# Point mutations in a minibinder against a DUF6457 protein

The target is a DUF6457 domain-containing protein from Streptosporangiaceae.

Target sequence: MNVLEEWTERVCRELGIDPTQVDRTLVLDLTRDVAHGVARPAAPLTAYLLGLAQGAGTAGPDAAGRLSRMAKDWAAETAETVSAETPSAETPTTETPSDT

Starting binder sequence: SMMEKILKQVIKTLEDTVEDVKDLADPEVINLIRMLISELKVLLKQGKYKVVAAGARALMLAIEWLVQDAKDNQ

The two are predicted to dock like this:
């Protein structure tokens, strides 16, 4: 399925947009990290938002890497939140490492 | 404008591609991608051509991931 990629790269060249801003490998790795760590529907959404930010010039350096770390942190934070929702009336999460 | 016409064609190709592969993923994911394509159309009307081009490329790569993900879950 490369017709869309070829067309978009051609358009980027016509418009003076650097097509390497939306790096294929980085985006595919990011979508995998987001699907795994957040939710499968979030993967295309995150790729889209990264593309918008890169096209607007607001993404900054290593945007895909930063988003990948955010997806992994989200997974850890969501696991902590689920543990914290256990209503034990004790301090949330600080006492229970949730290893059981 | 010429840029608008070019990017309209890119978006149409993206829509056609999504419909071509819609049976490979959950309808929820396909519907999300359709919504994102609709957002590209809004940005195009706003004249945000660089944003539309980069967003369309990102969505194409997300569709590529979707096809590969469907194969891996077969």
């Amino acid at each position: 399925m490369n017709v869309l990629e070829e067309w978009t790269e051609r358009v980027c060249r016509e418009l003076g947009i650097d097509p390497t801003q939306v790096d294929r490998t980085l985006v595919l790795d990011l979508t995998r990290d987001v699907a795994h760590g957040v939710a499968r529907p979030a993967a295309p959404l995150t790729a889209y938002l990264l593309g918008l930010a890169q096209g607007a010039g607001t993404a900054g350096p290593d945007a895909a890497g930063r988003l990948s770390r955010m997806a992994k942190d989200w997974a850890a934070e969501t696991a902590e939140t689920v543990s914290a929702e256990t209503p034990s009336a004790e301090t949330p999460t600080t006492e229970t490492p949730s290893d059981t | 404008s010429m840029m608008e016409k070019i990017l309209k064609q890119v978006i149409k190709t993206l829509e056609d591609t999504v419909e071509d592969v819609k049976d490979l993923a959950d309808p929820e994911v396909i519907n999300l991608i359709r919504m994102l394509i609709s957002e590209l159309k809004v940005l195009l009307k706003q004249g945000k051509y660089k944003v539309v081009a980069a967003g369309a490329r990102a969505l194409m790569l997300a569709i590529e991931w979707l096809v590969q993900d469907a194969k891996d879950n077969q």

All complexes described here are computed models, so every binding outcome is a prediction rather than a measurement.

## Step 1: E to W at position 39

Changing E to W at position 39, in the binder's second helix, gives a poorer predicted binder than the starting design. The mutation trades a negative charge for a large aromatic ring, but neither version is placed reliably on the target, so contacts cannot explain the difference. The starting design remains the current lead.

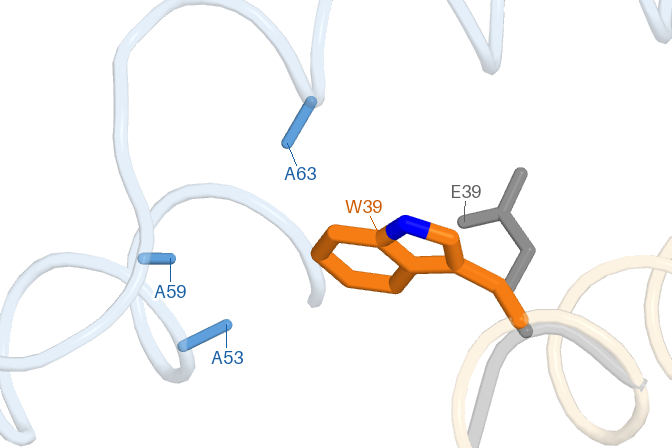
E to W at position 39, with the old binder overlaid on the new pose, the old side chain in gray, the new one in orange, and target residues A53, A59 and A63 in blue. The close-ups each come from a single predicted structure, whose polar contacts are dashed; a bond that most other predictions lack is treated as absent in the text.

## Step 2: I to R at position 33

The mutation of I to R at position 33, also in helix 2, is predicted to be harmful. A branched hydrophobic side chain becomes long and positively charged. With the binding mode uncertain both before and after, no particular interaction can be blamed, and the binder keeps I33.

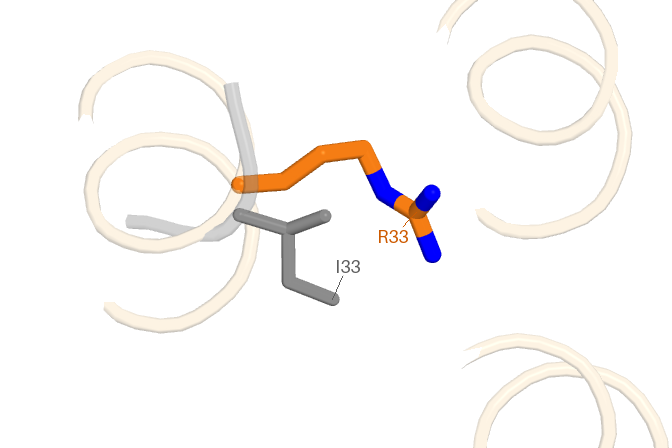
I to R at position 33, with the old binder overlaid on the new pose and no target residue near enough to draw.

## Step 3: E to Y at position 64

In helix 3, E to Y at position 64 is predicted to destabilize the complex. Once again, neither design has a dependable docking arrangement, which leaves the cost of swapping a carboxylate for a phenol ring unexplained. The current lead is unchanged.

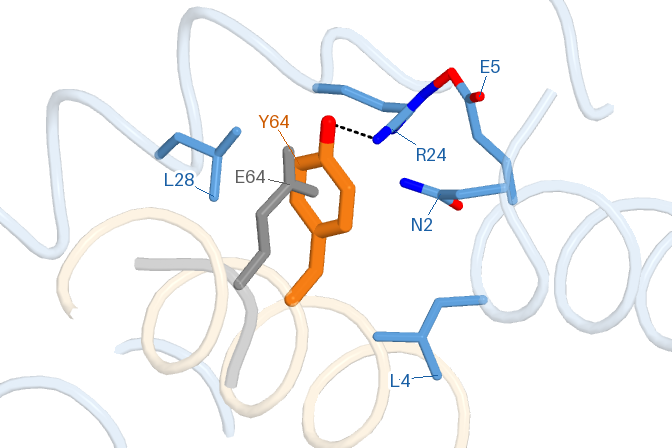
E to Y at position 64, shown with target residues N2, L4, E5, R24 and L28.

## Step 4: L to V at position 32

Changing L to V at position 32, in helix 2, gives a far better predicted binder. Whereas the starting design has no well-defined position on the target, this variant settles with its V32 against target P44 and L45. Both side chains are hydrophobic, so the likely difference is fit: the shorter valine may let the helix approach a nonpolar patch where leucine takes too much room. The variant becomes the current lead.

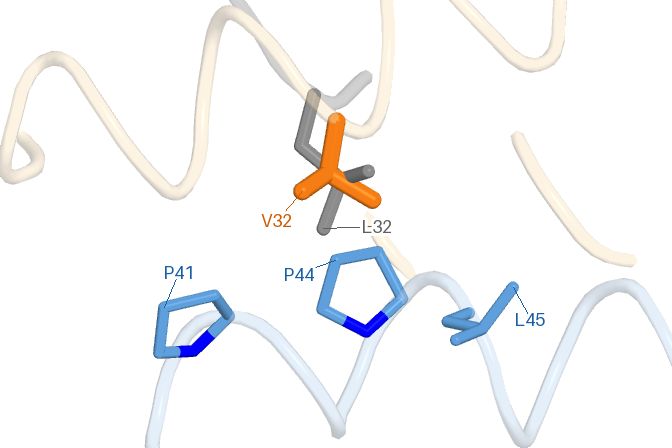
L to V at position 32, beside target residues P41, P44 and L45.

## Step 5: D to E at position 26

The loop mutation D to E at position 26 is predicted to stabilize the complex. Binder D26 only grazes target R40, while E26 lies against it and forms a salt bridge. Binder W65 also gains contact with that arginine. The charge is unchanged, which suggests that glutamate's extra methylene supplies the reach needed to pair with the guanidinium group. The current lead now carries both V32 and E26.

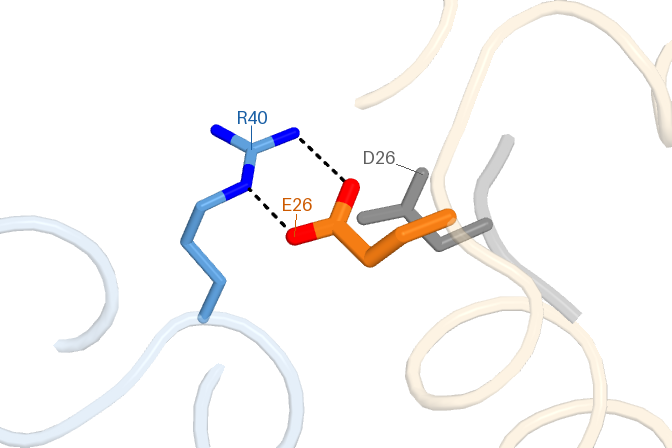
D to E at position 26, shown with target residue R40.

## Step 6: V to A at position 32

A poorer predicted binder results from V to A at position 32. In the current lead, V32 rests on target P41, P44 and L45, but alanine only brushes the two prolines. Binder L36 gains contact with target P44, apparently without making up the loss. Together with the leucine result, this points to a narrow size preference, with alanine too small to cover the patch. Valine stays.

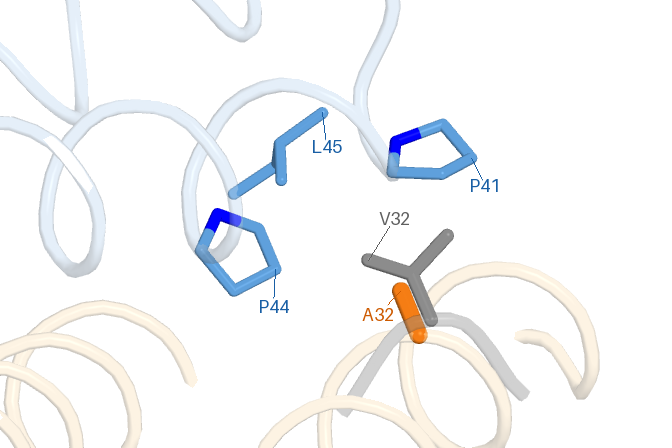
V to A at position 32, with target residues P41, P44 and L45.

## Step 7: A to L at position 62

Mutating A to L at position 62, in helix 3, is predicted to destabilize the complex severely. Binder A62 sits directly against target P44, and the leucine variant can no longer be placed with confidence. A methyl group probably fills the available space, so that a larger side chain would push the helices apart. The mutation is dropped.

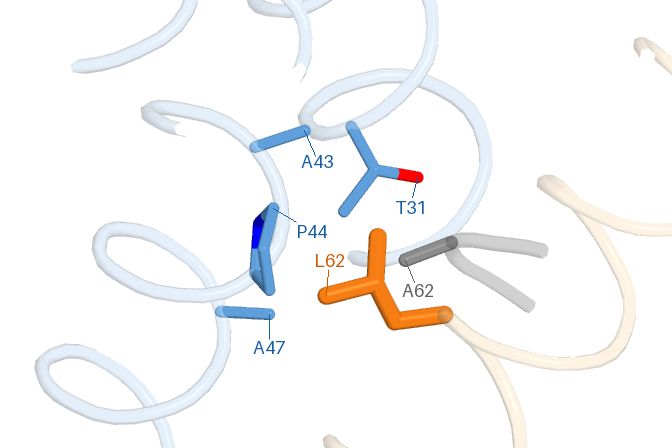
A to L at position 62, among target residues T31, A43, P44 and A47.

## Step 8: E to Y at position 64

Made this time in the current lead, E to Y at position 64 is again predicted to be harmful. Binder E64 forms a salt bridge with target R24 and contacts target L28, although it also lies near the like charge of target E5. Tyrosine retains only the leucine contact. Elsewhere, binder M60 gains contact with target T8, and binder W65 loses target R40. The salt bridge seems to be worth more than relief from the nearby repulsion, and the binder keeps E64.

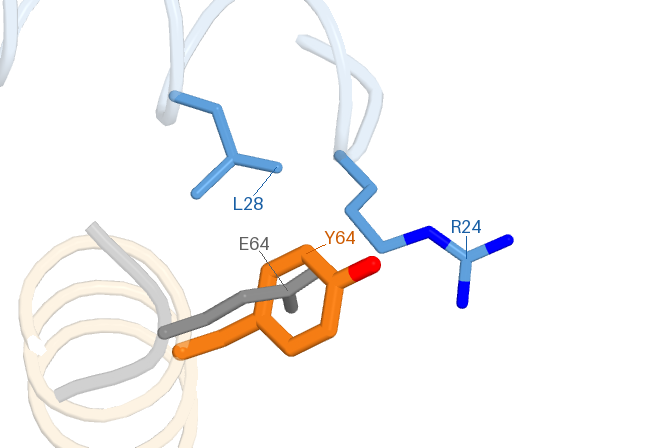
E to Y at position 64, beside target residues R24 and L28.

## Step 9: L to V at position 14

In helix 1, L to V at position 14 is predicted to be harmless, though without benefit. Binder L14 makes only glancing contact with target L4, and valine has no consistent partner on the target. Binder E64 also ceases to lie close to target E5. Position 14 appears too peripheral for this shortening to matter, and the current lead stands.

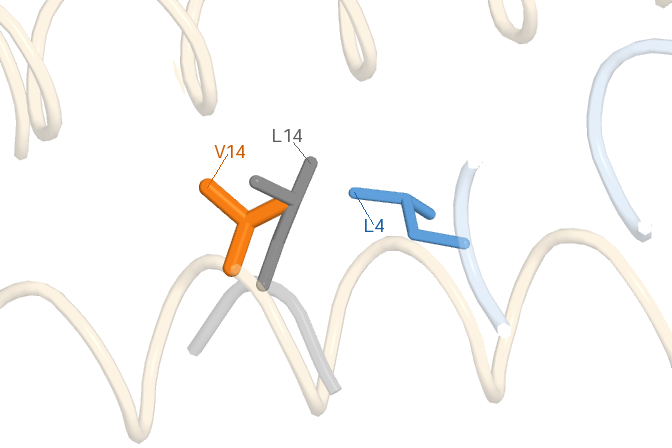
L to V at position 14, shown with target residue L4.

## Step 10: W to I at position 65

Changing W to I at position 65, in helix 3, gives a far poorer predicted binder. The tryptophan spreads across target T31, R32, A35, R40 and A43, whereas isoleucine reaches only target L28. Binder E26, V32 and E64 also lose their packing against target R40, L45 and L28, respectively, although binder M60 gains target T8. The broad indole ring probably both covers this surface and holds neighboring contacts in register. The binder retains W65.

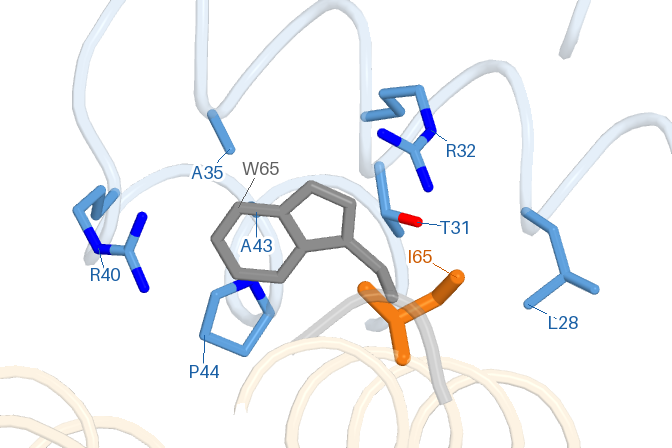
W to I at position 65, with target residues including L28, T31, R32, A35, R40 and A43.

## Step 11: I to R at position 33

Repeated in the current lead, I to R at position 33 is predicted to be very harmful. Binder I33 leans on target P44, and with arginine the design loses its defined binding mode. A proline ring offers no partner for a positive charge, so the cost may come from removing arginine from water, from its length, or from both. Isoleucine is kept.

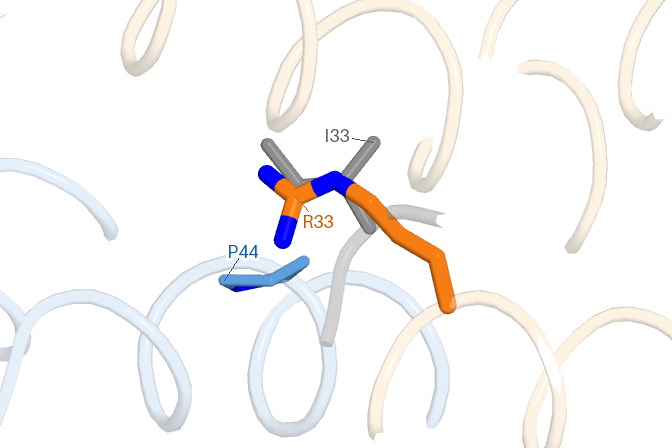
I to R at position 33, beside target residue P44.

## Step 12: G to D at position 55

The mutation of G to D at position 55, in helix 3, is predicted to destabilize the complex greatly. Binder G55 lightly touches target Y48, G51 and L52, while the aspartate variant finds no reliable placement. The light contact probably reflects glycine's lack of a side chain rather than spare room: where helices run close together, a carboxylate would be both crowded and poorly solvated. The current lead keeps its glycine.

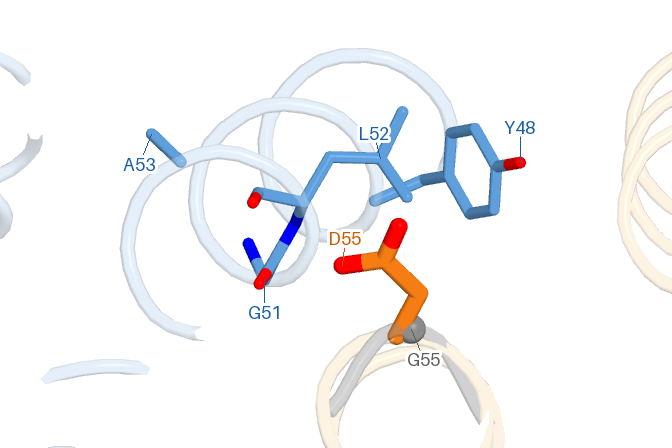
G to D at position 55, with the variant overlaid on the earlier design's pose near target residues Y48, G51, L52 and A53.

## Step 13: V to F at position 32

With V to F at position 32, the design is a far poorer predicted binder. Valine's contacts with target P41, P44 and L45 give way to an uncertain arrangement of the whole complex. This fits the size preference inferred earlier, in which leucine and phenylalanine are too bulky and alanine is too short. V32 remains in the current lead.

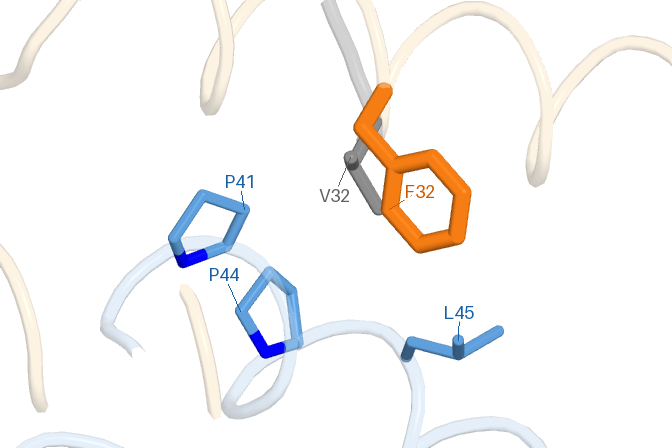
V to F at position 32, with the variant overlaid on the earlier design's pose near target residues P41, P44 and L45.

## Step 14: A to N at position 58

Mutating A to N at position 58, in helix 3, is predicted to stabilize the complex greatly. Binder A58 only skims target A47, Y48 and G51. Asparagine fits against target V27, A47 and G51, and forms hydrogen bonds to target Q54 and the backbone of target A47. It appears to fill unused space while finding partners for its amide, which would offset the usual cost of burying a polar group.

The surrounding interface also shifts. Binder K50 gains contact with target G55, and binder L61 with target L28. Meanwhile, binder V32 loses target P44 and L45, and binder L59 loses target Y48. Some of the predicted benefit may therefore come from a reseating of the helices. This variant becomes the current lead.

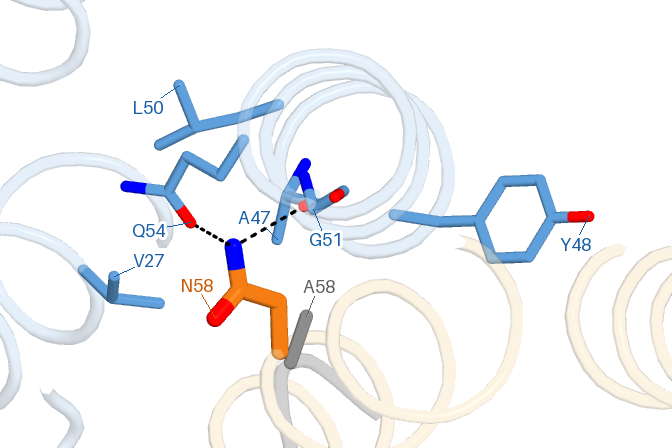
A to N at position 58, among target residues V27, A47, Y48, L50, G51 and Q54.

## Step 15: R to Y at position 57

Changing R to Y at position 57, in helix 3, gives a comparable predicted binder. Binder R57 lies along target T8, C12 and P19, with a hydrogen bond to that proline's backbone and a salt bridge to target D23. Tyrosine keeps only the packing against target T8 and P19. The contacts do not explain why these losses cost so little, although polar interactions exposed to water often add little net stability. The mutation is not carried forward.

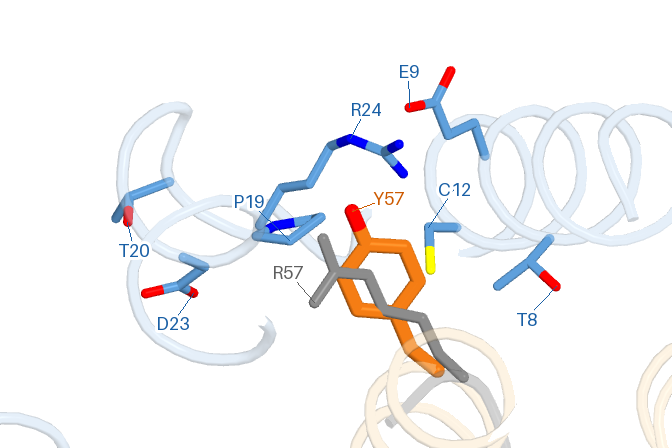
R to Y at position 57, with target residues including T8, C12, P19 and D23.

## Step 16: E to D at position 39

In helix 2, E to D at position 39 is predicted to be harmless, with no clear gain. Both acids rest against target Y48, and aspartate adds a hydrogen bond to it. Elsewhere, binder R57 gains contact with target V22 but loses its salt bridge to target D23, and binder L61 loses target L28. These changes plausibly cancel out, and the current lead keeps E39.

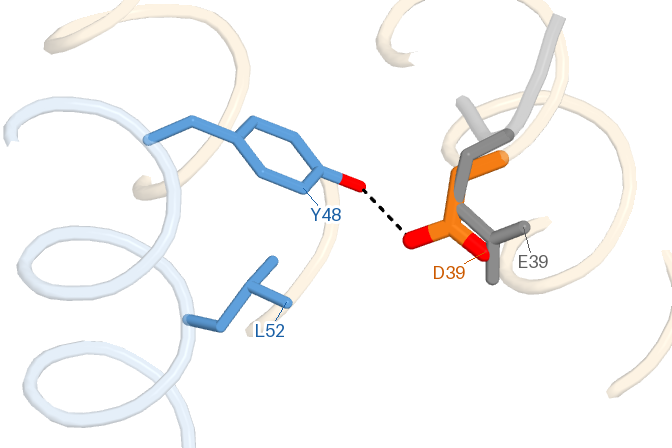
E to D at position 39, beside target residues Y48 and L52.

## The design with E26, V32 and N58

The best design overall combines L to V at position 32, D to E at position 26 and A to N at position 58. It is a far better predicted binder than the starting design, and its interface is modeled with confidence.

Final binder sequence: SMMEKILKQVIKTLEDTVEDVKDLAEPEVINVIRMLISELKVLLKQGKYKVVAAGARNLMLAIEWLVQDAKDNQ

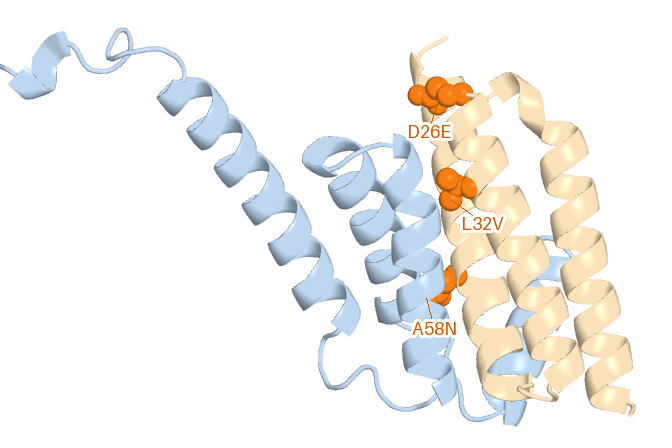
The whole final complex, with the target in pale blue, the binder in pale orange, and the mutated binder side chains E26, V32 and N58 as orange spheres.

## What the predictions favor for this target

The predictions favor a close-fitting interface carried mainly by binder helices 2 and 3. On helix 3, they favor a hydrogen-bonding asparagine at position 58, facing target A47 and Q54, and a broad tryptophan at position 65, covering target T31, R32 and A35. Glutamates at binder positions 26 and 64 pair with target R40 and R24, respectively. Around target P44, the preference is for nonpolar binder residues of the proper size: isoleucine at 33, alanine at 62 and valine at 32, although the valine's direct packing fades once binder N58 is present.

Binder positions 14, 39 and 57 are more forgiving, accepting valine, aspartate and tyrosine, respectively. The changes to avoid, according to the models, are extra bulk at binder positions 32 and 62, charged replacements at 33 and 55, smaller side chains at 26, 32, 58 and 65, and aromatic replacements for the acids at 64 and, on evidence from the starting design alone, 39.